Mutational analysis of a nanobody against bacterial dihydrofolate reductase

The surface that this nanobody covered on bacterial dihydrofolate reductase was a patchwork of loops and helices, where hydrophobic side chains lay among charged residues and exposed backbone groups. All structures and changes in binding described here were computed by a model that assessed predicted interfaces, and none was measured.

Target sequence: MKISLIVAMSSNHTIGLGGQMPWHLSADLKRFKQITMGYPIIMGRLTFESIMRPLPGRTNIIVSRNPAYKAEGCIVVDSVETAVSRACQLADEAFVIGGAALYESTLPFADTLYITRINQVFDGDTFFPNFDCKNWAEVEREDVLDDAAVSFTYRFLKLQKTLR

Starting nanobody sequence: QVQLVESGGGLVQAGGSLRLSCAASGFDVGSSPMAWYRQAPGKQRELVAAIYVLGEIDYADFVKGRFTISRGNAKNTVYLQMNSLSVEDTAVYYCATKSSRARGVTFDYWGQGTQVTVSS

Folding the sequences together gives this model.
Amino acid sequence: MKISLIVAMSSNHTIGLGGQMPWHLSADLKRFKQITMGYPIIMGRLTFESIMRPLPGRTNIIVSRNPAYKAEGCIVVDSVETAVSRACQLADEAFVIGGAALYESTLPFADTLYITRINQVFDGDTFFPNFDCKNWAEVEREDVLDDAAVSFTYRFLKLQKTLR
Amino acid sequence: QVQLVESGGGLVQAGGSLRLSCAASGFDVGSSPMAWYRQAPGKQRELVAAIYVLGEIDYADFVKGRFTISRGNAKNTVYLQMNSLSVEDTAVYYCATKSSRARGVTFDYWGQGTQVTVSS
């Protein structure tokens, strides 16, 4: 079972401000859909409530410690361990899509990081957890310098955990 | 400080078109769930169209391909292009968003509405 985290972050590792992404980048939304389509996705309650509906074509798994929490069209579980177990029954890869607490708890288990790095500082109140770059090998990279829809440059990265 | 201001309503003949605008301030429409609702006299408010933070779009069944929701991020504005209007489309149209602090998956912040009246 392969666990992948997928995230967009600024140069100062911001992933959110006030429950929203501080940027709009349609190329990232297209990449997110392309990478995750057909696979289980795992998210926290606040992330689900920000997207407001299950994402089509993917099994949506929500981690919530509230035993009464319900989300139509989704699997609701009470722990990361249960979320991974449920995803394992469905596919050979699952994607953690946020938020910060879920990234932090799953990063020790992650096999792959899909990162969109936005090459600008953004103010935020929510950040991707620190990780030791020595434990990760960059296996794919695409630099985008000329997207007319935005004022910044960005890159798509795929990192794989190094074997130790 | 969230503010949603609808415009573009008015009187139109059946078969005609209108474009509604929702100018937003206090937040970024490109990163927020946005919706159009409508309410005819004596009826419950009903969803017309929604565009979500990851780009998914919902249309109510009654839209039947006649309406299009879109964002104008440079102007921080959401649009509803309405074509092939019929008398049944007569209603007050509201722009809505979900506040980032609200629990759940419902739109909870609303504009004042703009009247659309379709004459036969």

Residues were numbered sequentially along each chain, without an antibody numbering scheme. In the starting design, the binder's CDR1 lay along the target loop from Q20 to H24. CDR2 met a hydrophobic patch formed by target F32, I51 and L55 and made salt bridges to nearby arginines, while CDR3 covered target F48 and E49. All three CDRs touched target M52. Each variant was built from the best design so far and compared with it.

1. The binder mutation R103P was predicted to diminish binding greatly. In CDR3, R103 had rested against target R45 despite their like charges, whereas proline lay against target Y69 and A71. Hydrogen bonds also changed as far away as CDR1, where S32 lost its bond to target Q20 and D28 gained one to target H24. Proline's constrained backbone may have reshaped CDR3 and shifted the whole binder. The starting design was retained.

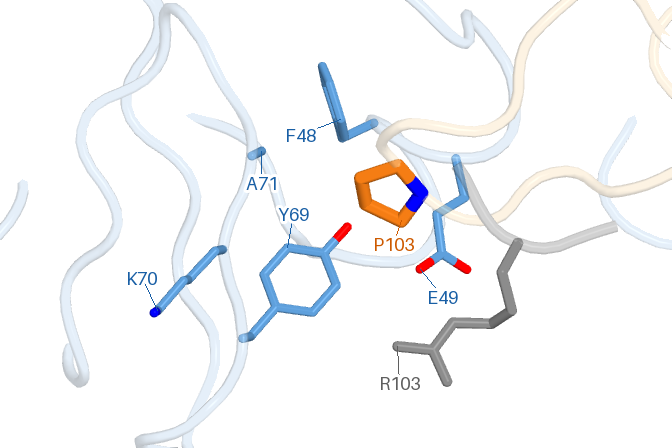
R103P near target E49, Y69 and A71, with the old binder laid onto the new pose, the old side chain in gray, the new one in orange and target residues in blue. Only one of the repeated predictions is pictured each time, with dashes for its possible hydrogen bonds; the text follows the consensus of the predictions, so the two can differ.

2. With S31L and V105T together, predicted affinity rose. In CDR1, S31 had hydrogen-bonded to the backbone of target M21 and W23. Leucine instead packed against target P22, W23 and H24, with a backbone hydrogen bond to target Q20. In CDR3, threonine kept valine's contacts with target F48, E49 and M52. The added nonpolar packing was a plausible cause, but neither mutation was tested alone. Both were carried forward.

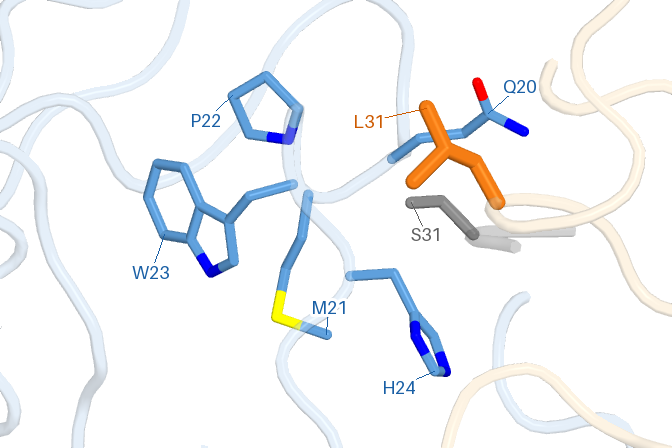
S31L beside the target loop from Q20 to H24.

3. The R101S variant was a poorer predicted binder and was set aside. Neither arginine nor serine at this CDR3 position made a lasting contact with the target, so the contacts did not explain the loss.

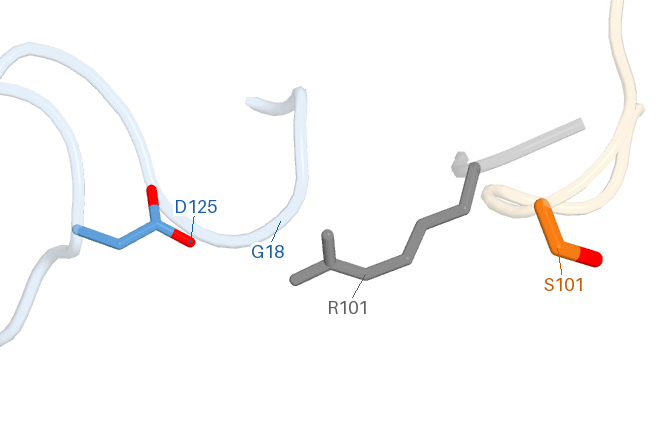
R101S with target G18 and D125.

4. Predicted affinity fell sharply with R103W, which was discarded. Tryptophan still lay against target R45 and removed the pairing of positive charges, which might have seemed helpful. One possible explanation was that this site accommodated a bulky, rigid ring less easily than a flexible chain.

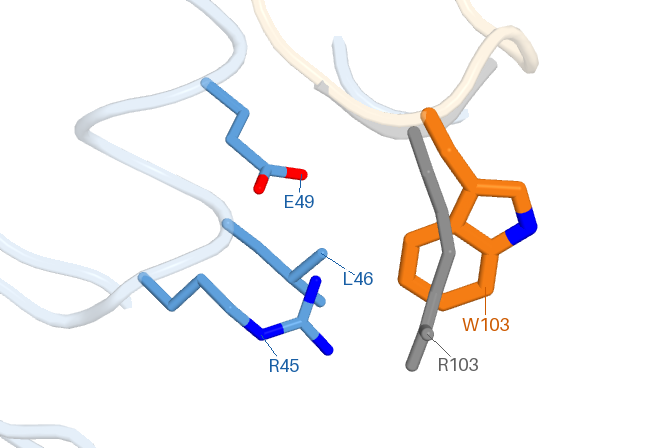
R103W with target R45, L46 and E49.

5. S32R was predicted to be strongly deleterious. The small hydroxyl group of this CDR1 serine had formed a hydrogen bond with target Q20, a residue that arginine only grazed. Although arginine is a good hydrogen bond donor, it was probably too long to reproduce that geometry. Serine stayed.

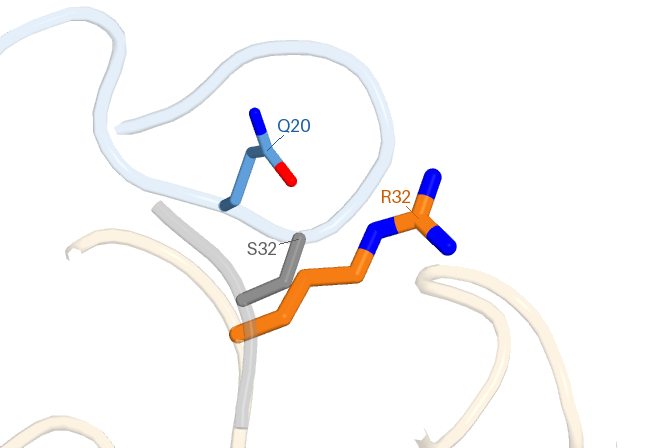
S32R beside target Q20.

6. Combining S32F with D58R gave a much poorer predicted binder, which was dropped. It could not be placed reliably on the target, so its contacts were unknown. Phenylalanine lacked the hydroxyl that had bonded to target Q20, and D58R put a positive charge where CDR2 had formed a salt bridge with target R53. Either mutation, or both, could have been responsible.

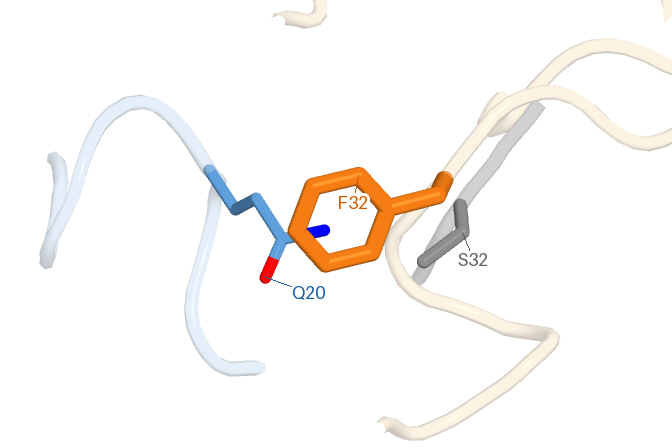
S32F beside target Q20, with the variant laid onto the earlier design's pose.

7. G30L was predicted to boost binding. Glycine at this CDR1 position had made only glancing contact with target H24, whereas leucine packed against it and formed a backbone hydrogen bond with it. Covering the histidine with a nonpolar side chain apparently outweighed the loss of contact between binder L31 and target P22. G30L joined S31L and V105T in the best design so far.

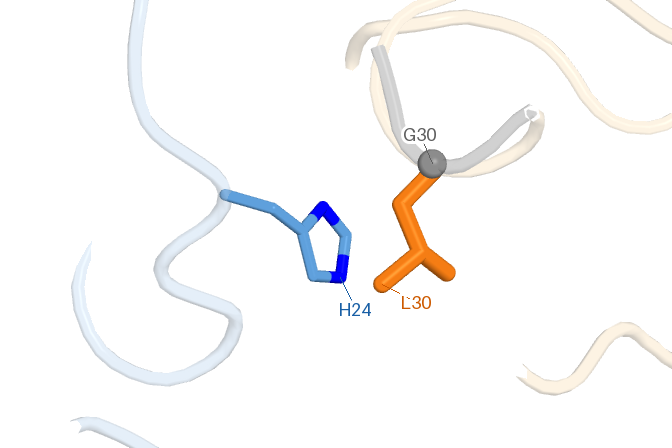
G30L beside target H24.

8. The CDR2 mutation D58E was predicted to be beneficial. Both acids formed a salt bridge with target R53, but in the variant that arginine also gained a hydrogen bond with binder Y52 and a backbone hydrogen bond with binder T105. Glutamate's extra methylene group may have let target R53 settle where both CDR2 and CDR3 could engage it. The mutation was kept.

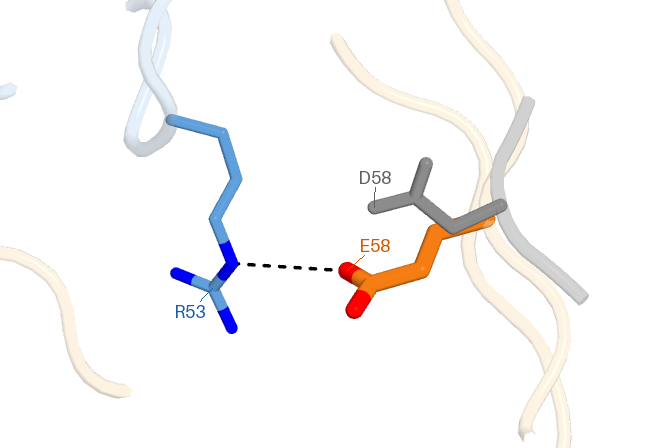
D58E beside target R53.

9. When Y52V and E56R were introduced into CDR2, predicted affinity fell steeply. Binder Y52 had lain against target M52 and R53, while binder E56 had touched target P56 and formed salt bridges with target K33 and R58. No dependable arrangement emerged for the new complex. Lost aromatic packing and charge repulsion were both reasonable suspects, and neither mutation was retained.

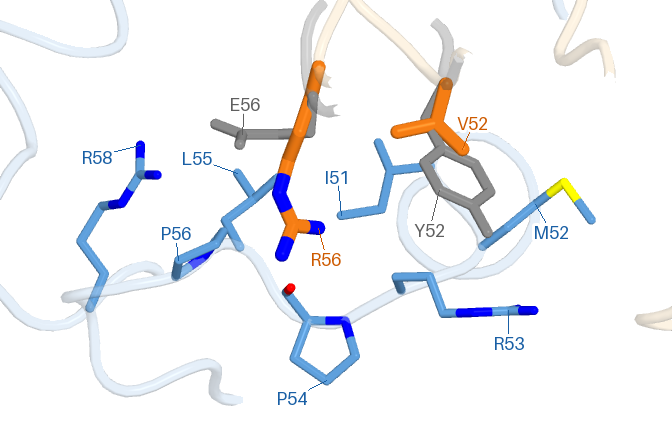
E56R and Y52V near target M52, R53, P56 and R58, with the variant laid onto the earlier design's pose.

10. The CDR3 pair R103S and T105V was predicted to be neutral and was not adopted. Serine removed the positive charge near target R45 and only brushed target E49. Valine preserved threonine's packing with target F48, E49 and M52, along with the backbone hydrogen bond to target R53. Unless the two effects cancelled, neither the arginine nor the threonine hydroxyl contributed much.

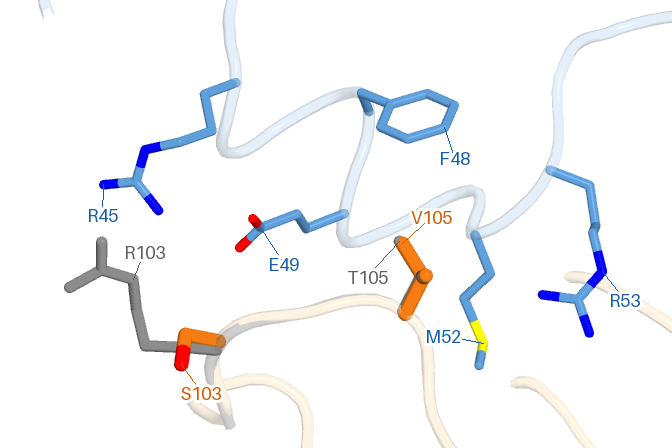
T105V and R103S with target R45, F48, E49, M52 and R53.

11. Together, V53W and E56S were predicted to diminish binding severely. Binder V53 had nestled against target I51, but the much larger tryptophan met target M21 instead. Serine made no persistent contact, giving up glutamate's salt bridges to target K33 and R58 and its packing with target P56. The costs of these two CDR2 mutations could not be separated, and both were rejected.

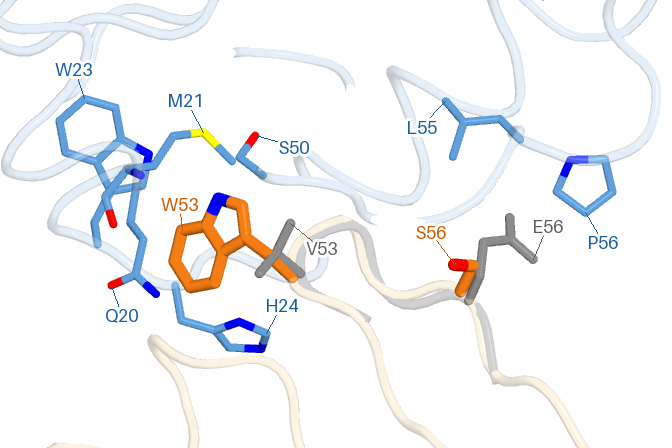
V53W and E56S with target M21, W23, L55 and P56.

12. T105I left predicted affinity essentially unchanged, so threonine remained. Isoleucine covered the same target residues, F48, E49 and M52, and kept the backbone hydrogen bond to target R53. Threonine, valine and isoleucine all branch at the beta carbon, which suggested that shape mattered more here than polarity.

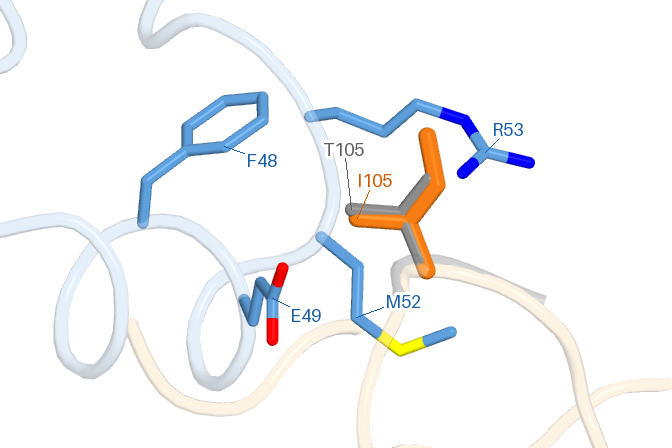
T105I with target F48, E49, M52 and R53.

13. The variant carrying L30I and E56R was a far poorer predicted binder and went no further. Its position on the target was too uncertain for contacts to be assigned. As in variant 9, arginine replaced an acid that had paired with target K33 and R58, making repulsion a likely factor. However, E56R was never tested alone, and L30I might also have disturbed packing against target H24.

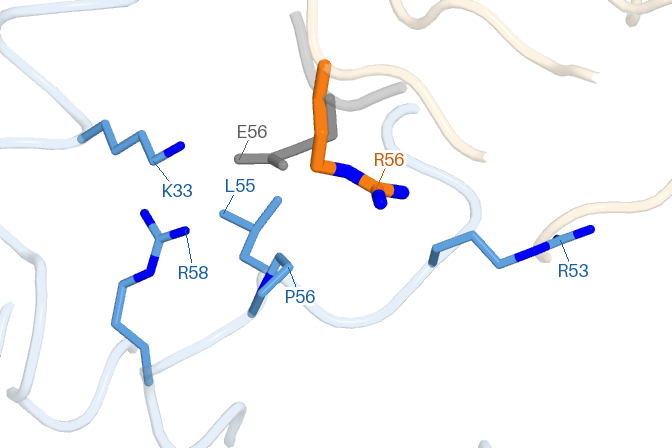
E56R near target K33, P56 and R58, with the variant laid onto the earlier design's pose.

14. On its own, Y52D was predicted to be highly deleterious. Tyrosine had packed against target M52 and R53 and hydrogen-bonded to the latter, while aspartate scarcely reached target I51, R53 and L55. Binder T105 also lost its backbone bond to target R53, and new packing by binder E56 and E58 did not compensate. A short acid apparently could not replace the broad aromatic ring, even beside an arginine. Tyrosine was retained.

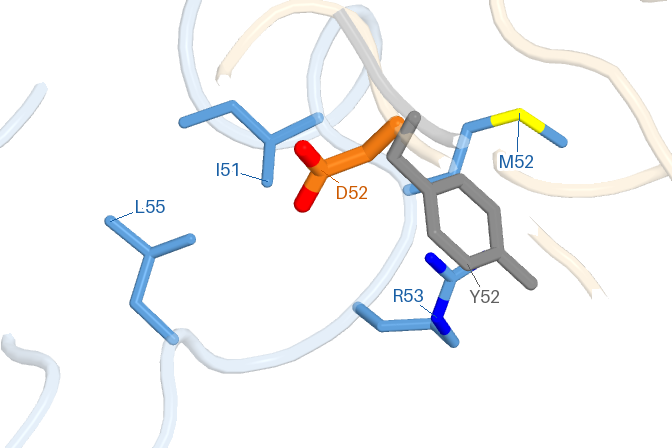
Y52D with target I51, M52, R53 and L55.

15. Predicted affinity held steady with R103K, which was not carried forward. Lysine made light contact with target E49 and lacked arginine's close approach to target R45. Read alongside variants 1, 4 and 10, this suggested that the position tolerated small or flexible polar residues much better than proline or a large ring.

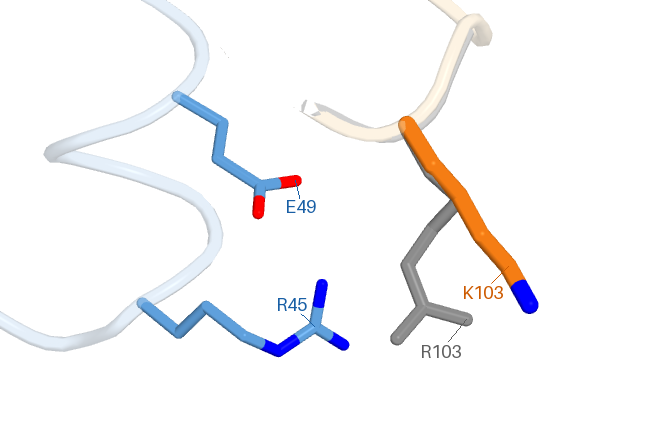
R103K with target R45 and E49.

16. The CDR3 mutation A102S was predicted to be neutral. Neither residue engaged the target consistently, so the added hydroxyl presumably found no partner there. Alanine stayed in place.

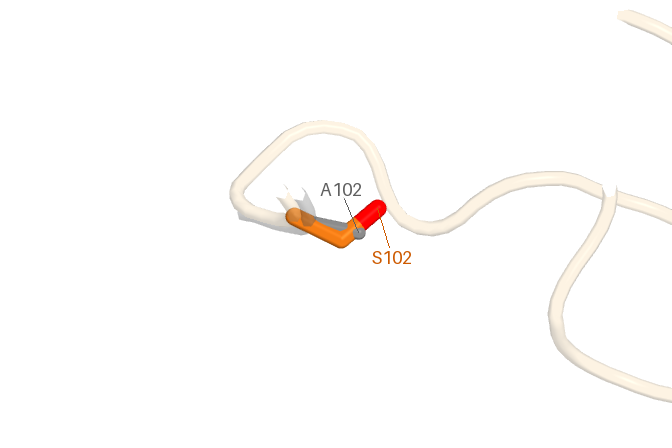
A102S, with no target residue close enough to be drawn.

The best design overall was variant 8, which carried G30L, S31L, D58E and V105T. It was a far better predicted binder than the starting design, and its interface was modelled with confidence.

Final nanobody sequence: QVQLVESGGGLVQAGGSLRLSCAASGFDVLLSPMAWYRQAPGKQRELVAAIYVLGEIEYADFVKGRFTISRGNAKNTVYLQMNSLSVEDTAVYYCATKSSRARGTTFDYWGQGTQVTVSS

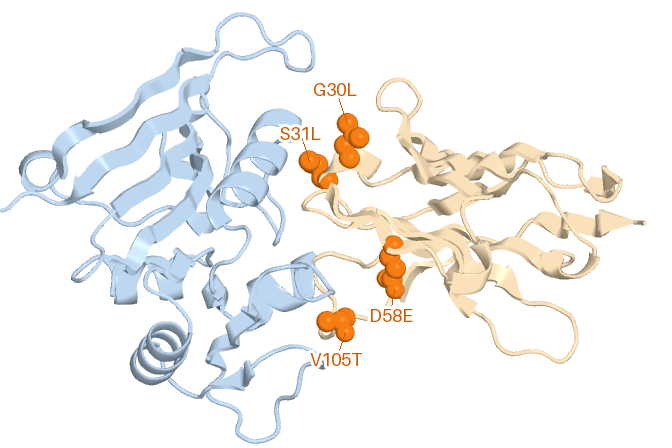
The final complex, with the target in pale blue, the binder in pale orange and the side chains that differ from the start as orange spheres.

Taken together, the predictions favored a binder that combined nonpolar packing with well-placed acids. In CDR1, they favored leucine at position 30 against target H24 and a small serine at position 32 to bond with target Q20. Binder L31 covered target P22 to H24, although its predicted benefit was seen only together with V105T.

In CDR2, the predictions favored tyrosine at position 52 against target M52 and R53, and glutamate over aspartate at position 58 to pair with that same arginine. Double mutants gave less direct support for a compact valine at position 53 and an acid at position 56, facing target K33 and R58. In CDR3, position 105 accepted beta-branched side chains over target F48, E49 and M52. Binder P33, K98 and F107 also surrounded target M52, and binder L54 covered the hydrophobic patch, but these were never varied.

The changes to avoid, according to the predictions, were large side chains at binder position 32, loss of the ring at 52, serine at 101, and proline or tryptophan at 103. Positive charges at binder positions 56 and 58 were probably unfavorable too, since both faced basic residues on the target.